# Editing an antibody Fv against ApaG

The target was the Co2+/Mg2+ efflux protein ApaG from Cytophagales, or possibly one domain of it.

Target sequence: MTEAYSNGFLITVDTTHLPEFELNPPYKHFFSYQITIKNLSNQPGQLVSRFWEIIDGVGSKETVKGLGVVGQQPVIESGNSFTYTSGCPLVSSIGKMSGHYVFLNLEDQSTFKVEIPAFELIPAYHLN

Starting Fv: VH: EVQLVQSGAEVKKPGASVKVSCKASGYTFTDHSIHWVRQAPGQGLEWIGYIDLSLNLKTYRRKFQGRVTMTADTSTSTVYMELSSLRSEDTAVYYCAREQKSGASLYFPYWGQGTLVTVSS VL: DVQVTQSPSSLSASVGDRVTITCRSSQSLRGNDGINTLSWYLHKPGKAPQLLIYEASTRASGVPDRFSGSGSGTDFTLTISSLQPEDFATYYCQQYLLLRITFGQGTKVEIK

All structures and outcomes here came from computed predictions of the interface, and no affinity was measured. Numbering runs sequentially along each chain, not by an antibody scheme. Binder residues are marked heavy or light, and unmarked residues belong to the target.

The starting Fv sat mostly on target strands. In CDR-H2, heavy L57 lay against F21, L23 and F30, while heavy K58 paired backbones with E22. In CDR-H3, heavy A104 did the same with T83. Light D33 in CDR-L1 rested on S81 and T83. In CDR-L3, light L99 covered L18, F30, S32 and T85, and light R100 formed a salt bridge with E20. Each step edited the best design so far, called the baseline.

## 1. Heavy Y50L

Heavy Y50, in CDR-H2, only grazed target F21. The leucine variant underperformed in silico and was dropped. It had no reliable pose, and so faint a contact did not explain the loss.

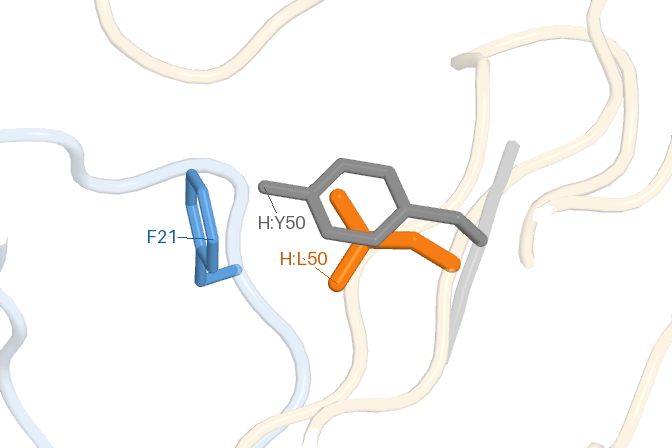
Heavy Y50L beside target F21, with the old side chain gray, the new one orange and target residues blue. Dashes in these pictures mark polar contacts in a single prediction; only those that persist from model to model count as bonds in the text.

## 2. Light D33E/L98V

Light D33 rested on target S81 and T83, and light L98 on T16. Lengthening the acid while shortening the hydrophobic side chain was expected to hurt, so the baseline stayed. Without a dependable pose, neither edit could be singled out.

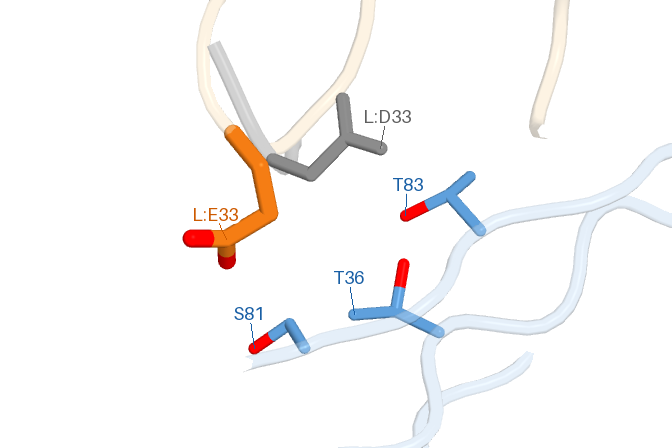
Light D33E near target T36, S81 and T83.

## 3. Heavy K58R / light L98N

Heavy K58 lay against target E22 and shared a backbone hydrogen bond with it, while light L98 contacted T16. The pair outperformed the start in silico and became the baseline. Heavy R58 kept the backbone bond and added a hydrogen bond to N24, whereas light N98 merely brushed T16, L18 and S32. Arginine's reach and extra donors may have helped, though this step did not separate the edits.

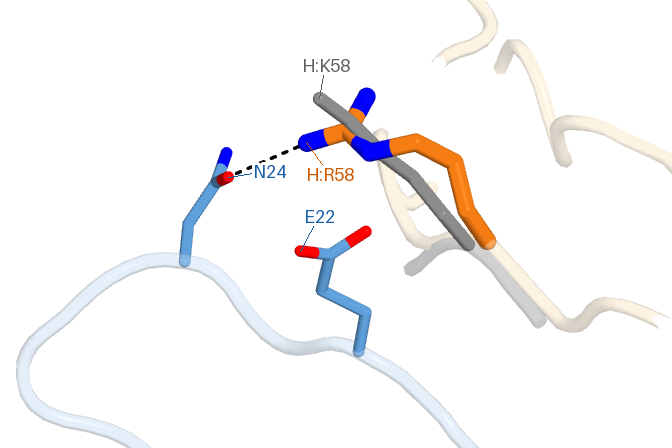
Heavy K58R with target E22 and N24.

## 4. Heavy G103S

Heavy G103, in CDR-H3, skimmed target Q72, F82, T83 and Y84. Serine was expected to hurt badly and was not kept. No convincing pose emerged. The loop may need glycine's backbone freedom, or lack room for a side chain.

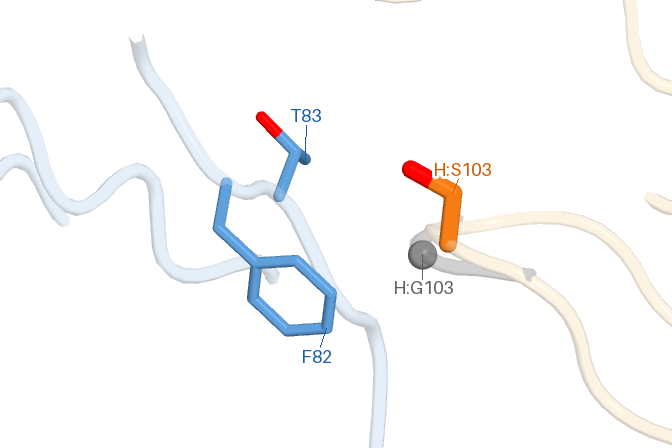
Heavy G103S next to target F82 and T83.

## 5. Heavy T59E / light N98I

Heavy T59 hydrogen-bonded to the backbone of target E20 and leaned on F21, while light N98 lightly touched T16, L18 and S32. The variant underperformed heavily in silico and was discarded. Its placement was uncertain. A new acid near E20 could have been repelled, but the isoleucine may also have contributed.

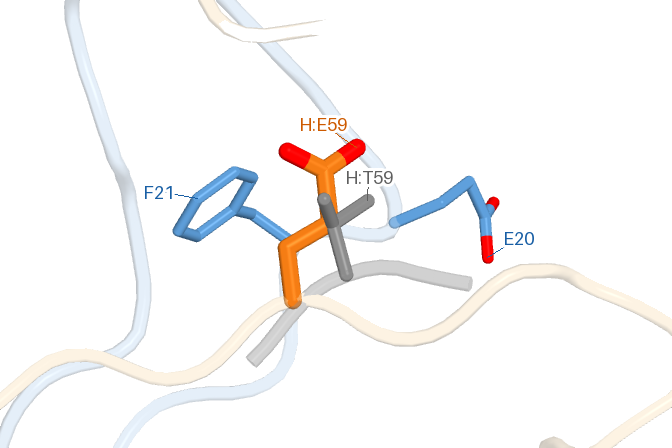
Heavy T59E by target E20 and F21.

## 6. Heavy S102Q / light L99D

Heavy S102 just reached target Q72, and light L99 sat on L18, F30, S32 and T85. Together the edits were expected to hurt greatly, leaving the baseline unchanged. There was no trustworthy pose. Burying a carboxylate against leucine and phenylalanine is usually costly, which made the aspartate a plausible but unproven cause.

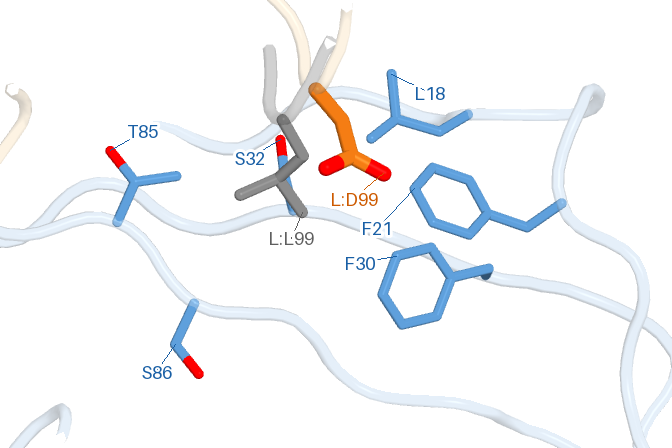
Light L99D, overlaid on the baseline pose, among target L18, F30, S32 and T85.

## 7. Light L99Y

This edit changed light L99 alone, on the same patch around target L18 and F30. Tyrosine underperformed by a wide margin in silico and was set aside. The complex could not be placed reliably, but the patch probably suited a compact aliphatic group better than a large ring with a polar tip.

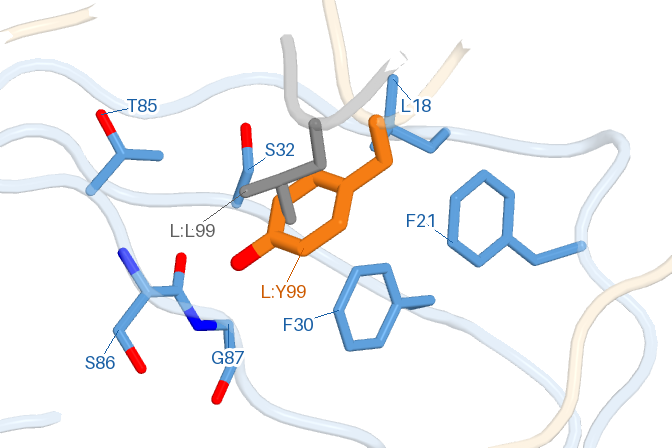
Light L99Y among target L18, F21, F30, S32 and T85.

## 8. Light N32R

Light N32, in CDR-L1, made only glancing contact with target D14, Q34 and T36. Arginine strongly outperformed it in silico and was carried forward. Light R32 lay across T12 and T36 and formed a salt bridge with D14. Elsewhere, heavy N56 paired backbones with N24, while E20 lost both its salt bridge to light R100 and its unfavorable closeness to light D1. Firmer contact with these strands likely helped, though the gain need not have come from charge.

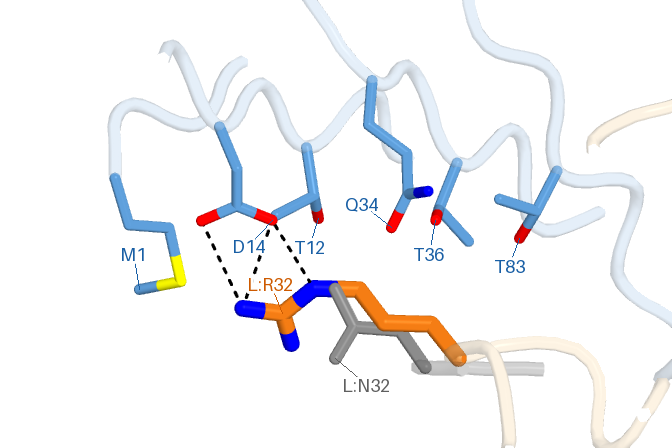
Light N32R facing target T12, D14, Q34 and T36.

## 9. Heavy S102K / light R32N

Heavy S102 grazed target Q72, while light R32 engaged T12, D14 and T36. The combination was expected to hurt and was not adopted. Heavy K102 settled against Q72, light N32 held only a hydrogen bond to T36, and CDR-H2 contacts shifted around N24. The return to asparagine probably cost more than any benefit from the lysine.

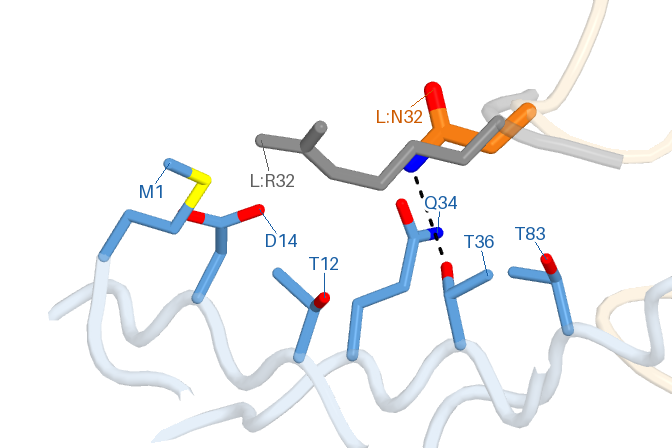
Light R32N facing target T12, D14 and T36.

## 10. Light D33M

In the baseline, light D33 lay along target S81, F82 and T83, hydrogen-bonding to T83 through both backbone and side chain. Methionine underperformed severely in silico and was dropped. No reliable pose was found. Methionine cannot match a carboxylate as an acceptor for the T83 backbone, which may explain the loss.

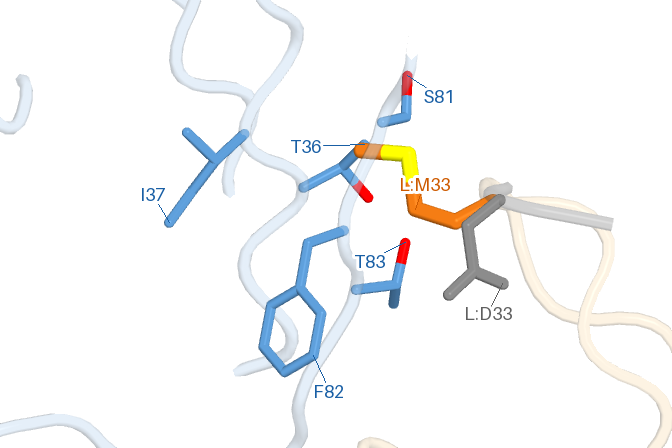
Light D33M, overlaid on the baseline pose, near target S81, F82 and T83.

## 11. Heavy G103W / light R32L

The backbone of heavy G103 hydrogen-bonded to target Q72, and light R32 bridged to D14 while touching T12 and T36. These edits were expected to hurt substantially, and the baseline held. The pose was unresolved. Crowding by tryptophan would fit the serine result in step 4, although the leucine also removed a polar group.

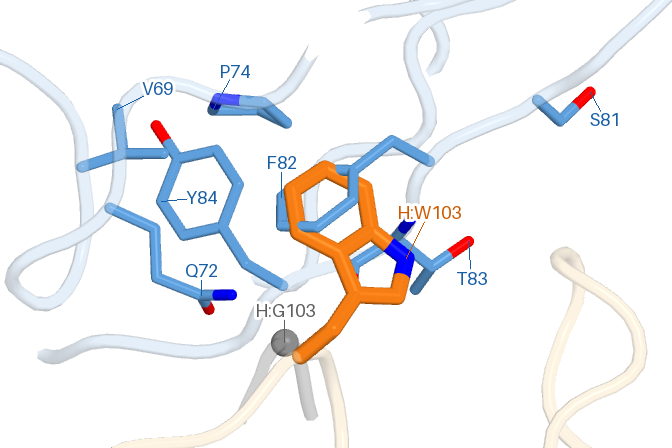
Heavy G103W, overlaid on the baseline pose, beside target Q72, F82, T83 and Y84.

## 12. Heavy A104G / light R32N

Heavy A104 paired backbones with target T83 and nestled against T83 and Y84, while light R32 contacted T12, D14 and T36. In silico the variant greatly underperformed and was rejected. It gave no dependable pose. Glycine may have loosened the pairing, but its effect was mixed with the reversal of step 8.

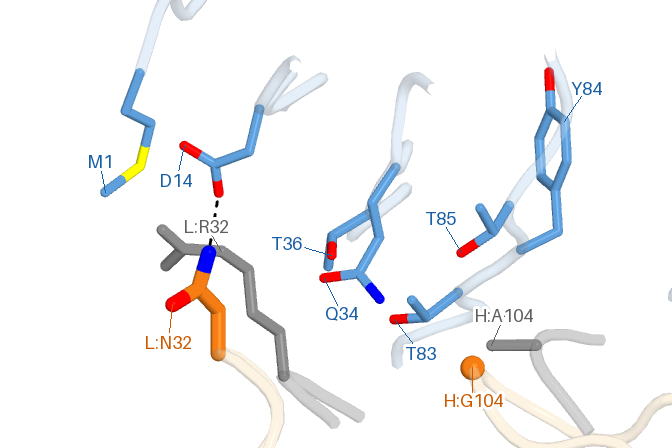
Heavy A104G and light R32N with target D14, T36, T83 and Y84.

## 13. Heavy R58K

Heavy R58 bonded to the backbone of target E22 and to N24. Restoring lysine was expected to hurt, so arginine stayed. Heavy K58 kept the backbone pairing and lay against E22, but lost the N24 hydrogen bond. This isolated edit suggested that arginine had contributed in step 3, likely through that bond.

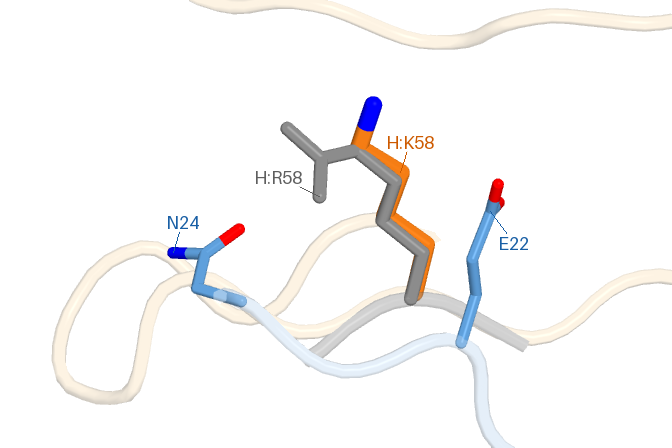
Heavy R58K with target E22 and N24.

## 14. Heavy L55R/Y107W

Heavy L55 rested on target F30, and heavy Y107, in CDR-H3, had no lasting target contact. The pair far outperformed the baseline in silico and replaced it. Heavy R55 hydrogen-bonded to the G87 backbone, while heavy W107 still made no steady contact. Heavy L57 traded F21 for Y27 and P89, heavy W47 picked up F21, and heavy N56 lost its backbone pairing with N24. Arginine may have anchored a better seating of CDR-H2, but an indirect effect of tryptophan could not be excluded.

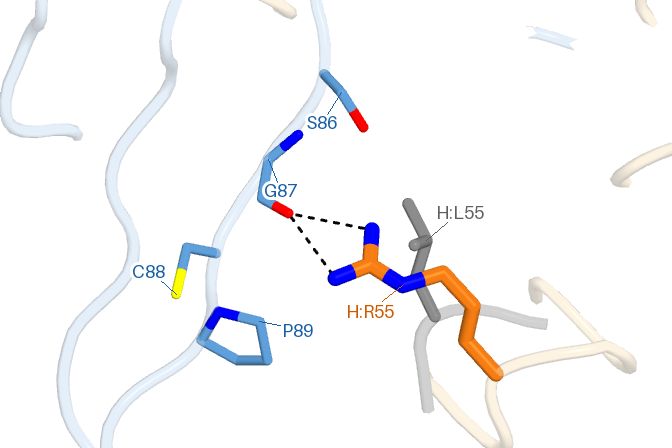
Heavy L55R, with the earlier binder overlaid on the new pose, near target S86, G87, C88 and P89.

## 15. Heavy A104F

Heavy A104 held its backbone bond to target T83 and fitted against T83 and Y84. Phenylalanine was expected to hurt considerably and was not retained. Heavy F104 reached Q34 as well, but the backbone bond disappeared, as did contacts from heavy L57 to Y27, heavy T59 to L23 and heavy R62 to E20. The ring probably wedged the backbones apart.

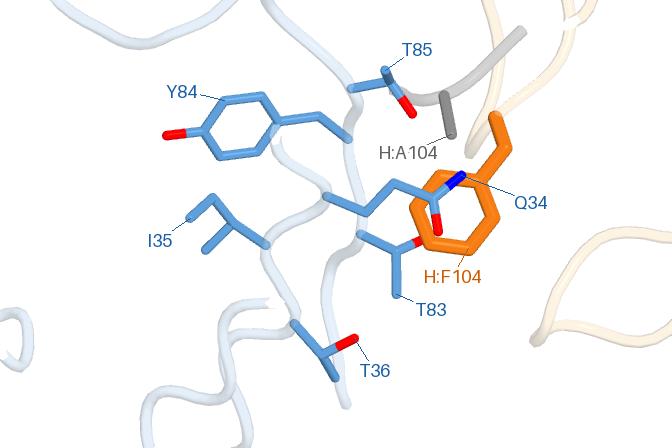
Heavy A104F against target Q34, T83 and Y84.

## 16. Light N98S/L99T

Light N98 now hydrogen-bonded to target T16, and light L99 covered L18, F30, S32, T85 and S86. The smaller pair sharply underperformed in silico and was discarded. No credible pose resulted. Reduced hydrophobic cover, loss of the T16 bond or both could have been responsible.

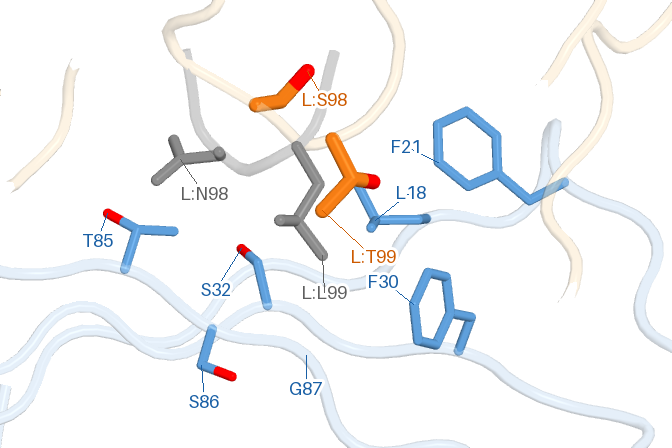
Light N98S/L99T, overlaid on the baseline pose, near target L18, F30, S32 and T85.

## 17. Light R32T

Light R32 formed a salt bridge with target D14 and leaned on T36. Threonine came out about level in silico, and the baseline kept arginine. Light T32 hydrogen-bonded to T36 and T83 instead. Those bonds apparently compensated, so the salt bridge seemed dispensable in this background.

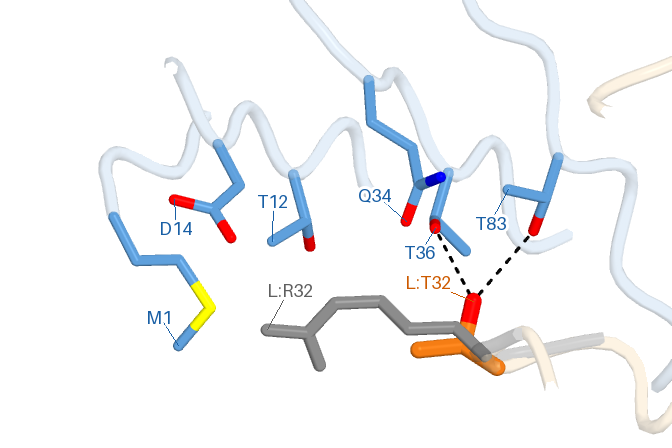
Light R32T near target D14, T36 and T83.

## The final design

The best design was the one from step 14, carrying heavy L55R/K58R/Y107W and light N32R/L98N. It far outperformed the start in silico, with a confidently predicted interface.

Final Fv: VH: EVQLVQSGAEVKKPGASVKVSCKASGYTFTDHSIHWVRQAPGQGLEWIGYIDLSRNLRTYRRKFQGRVTMTADTSTSTVYMELSSLRSEDTAVYYCAREQKSGASLWFPYWGQGTLVTVSS VL: DVQVTQSPSSLSASVGDRVTITCRSSQSLRGRDGINTLSWYLHKPGKAPQLLIYEASTRASGVPDRFSGSGSGTDFTLTISSLQPEDFATYYCQQYLNLRITFGQGTKVEIK

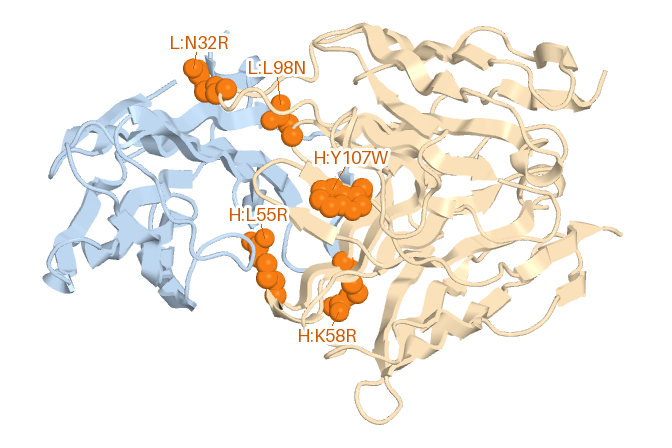
The whole final complex, with the target pale blue, the binder pale orange and side chains that differ from the start as orange spheres.

## What this target wants

The predictions favored small CDR-H3 residues beside target Q72, T83 and Y84. Glycine at heavy 103 and alanine at heavy 104 allowed backbone hydrogen bonds, and added bulk at either was strongly disfavored.

In CDR-H2, they favored arginine at heavy 58, next to N24. Arginine at heavy 55, reaching the G87 backbone, was favored together with heavy W107 and never tested alone. Heavy L57 and heavy T59 covered the hydrophobic surface around F30, and heavy 50 fared better as tyrosine than leucine.

On the light chain, the predictions preferred leucine at light 99 against L18 and F30, and aspartate at light 33 beside T83. Light 32 accepted either arginine reaching D14 or threonine bonding to T36 and T83, while asparagine at light 98 bonded to T16 without a separately shown benefit. They argued against tyrosine at light 99, methionine at light 33 and asparagine at light 32. Acids at heavy 59 or light 99 also looked unfavorable, though only from paired edits.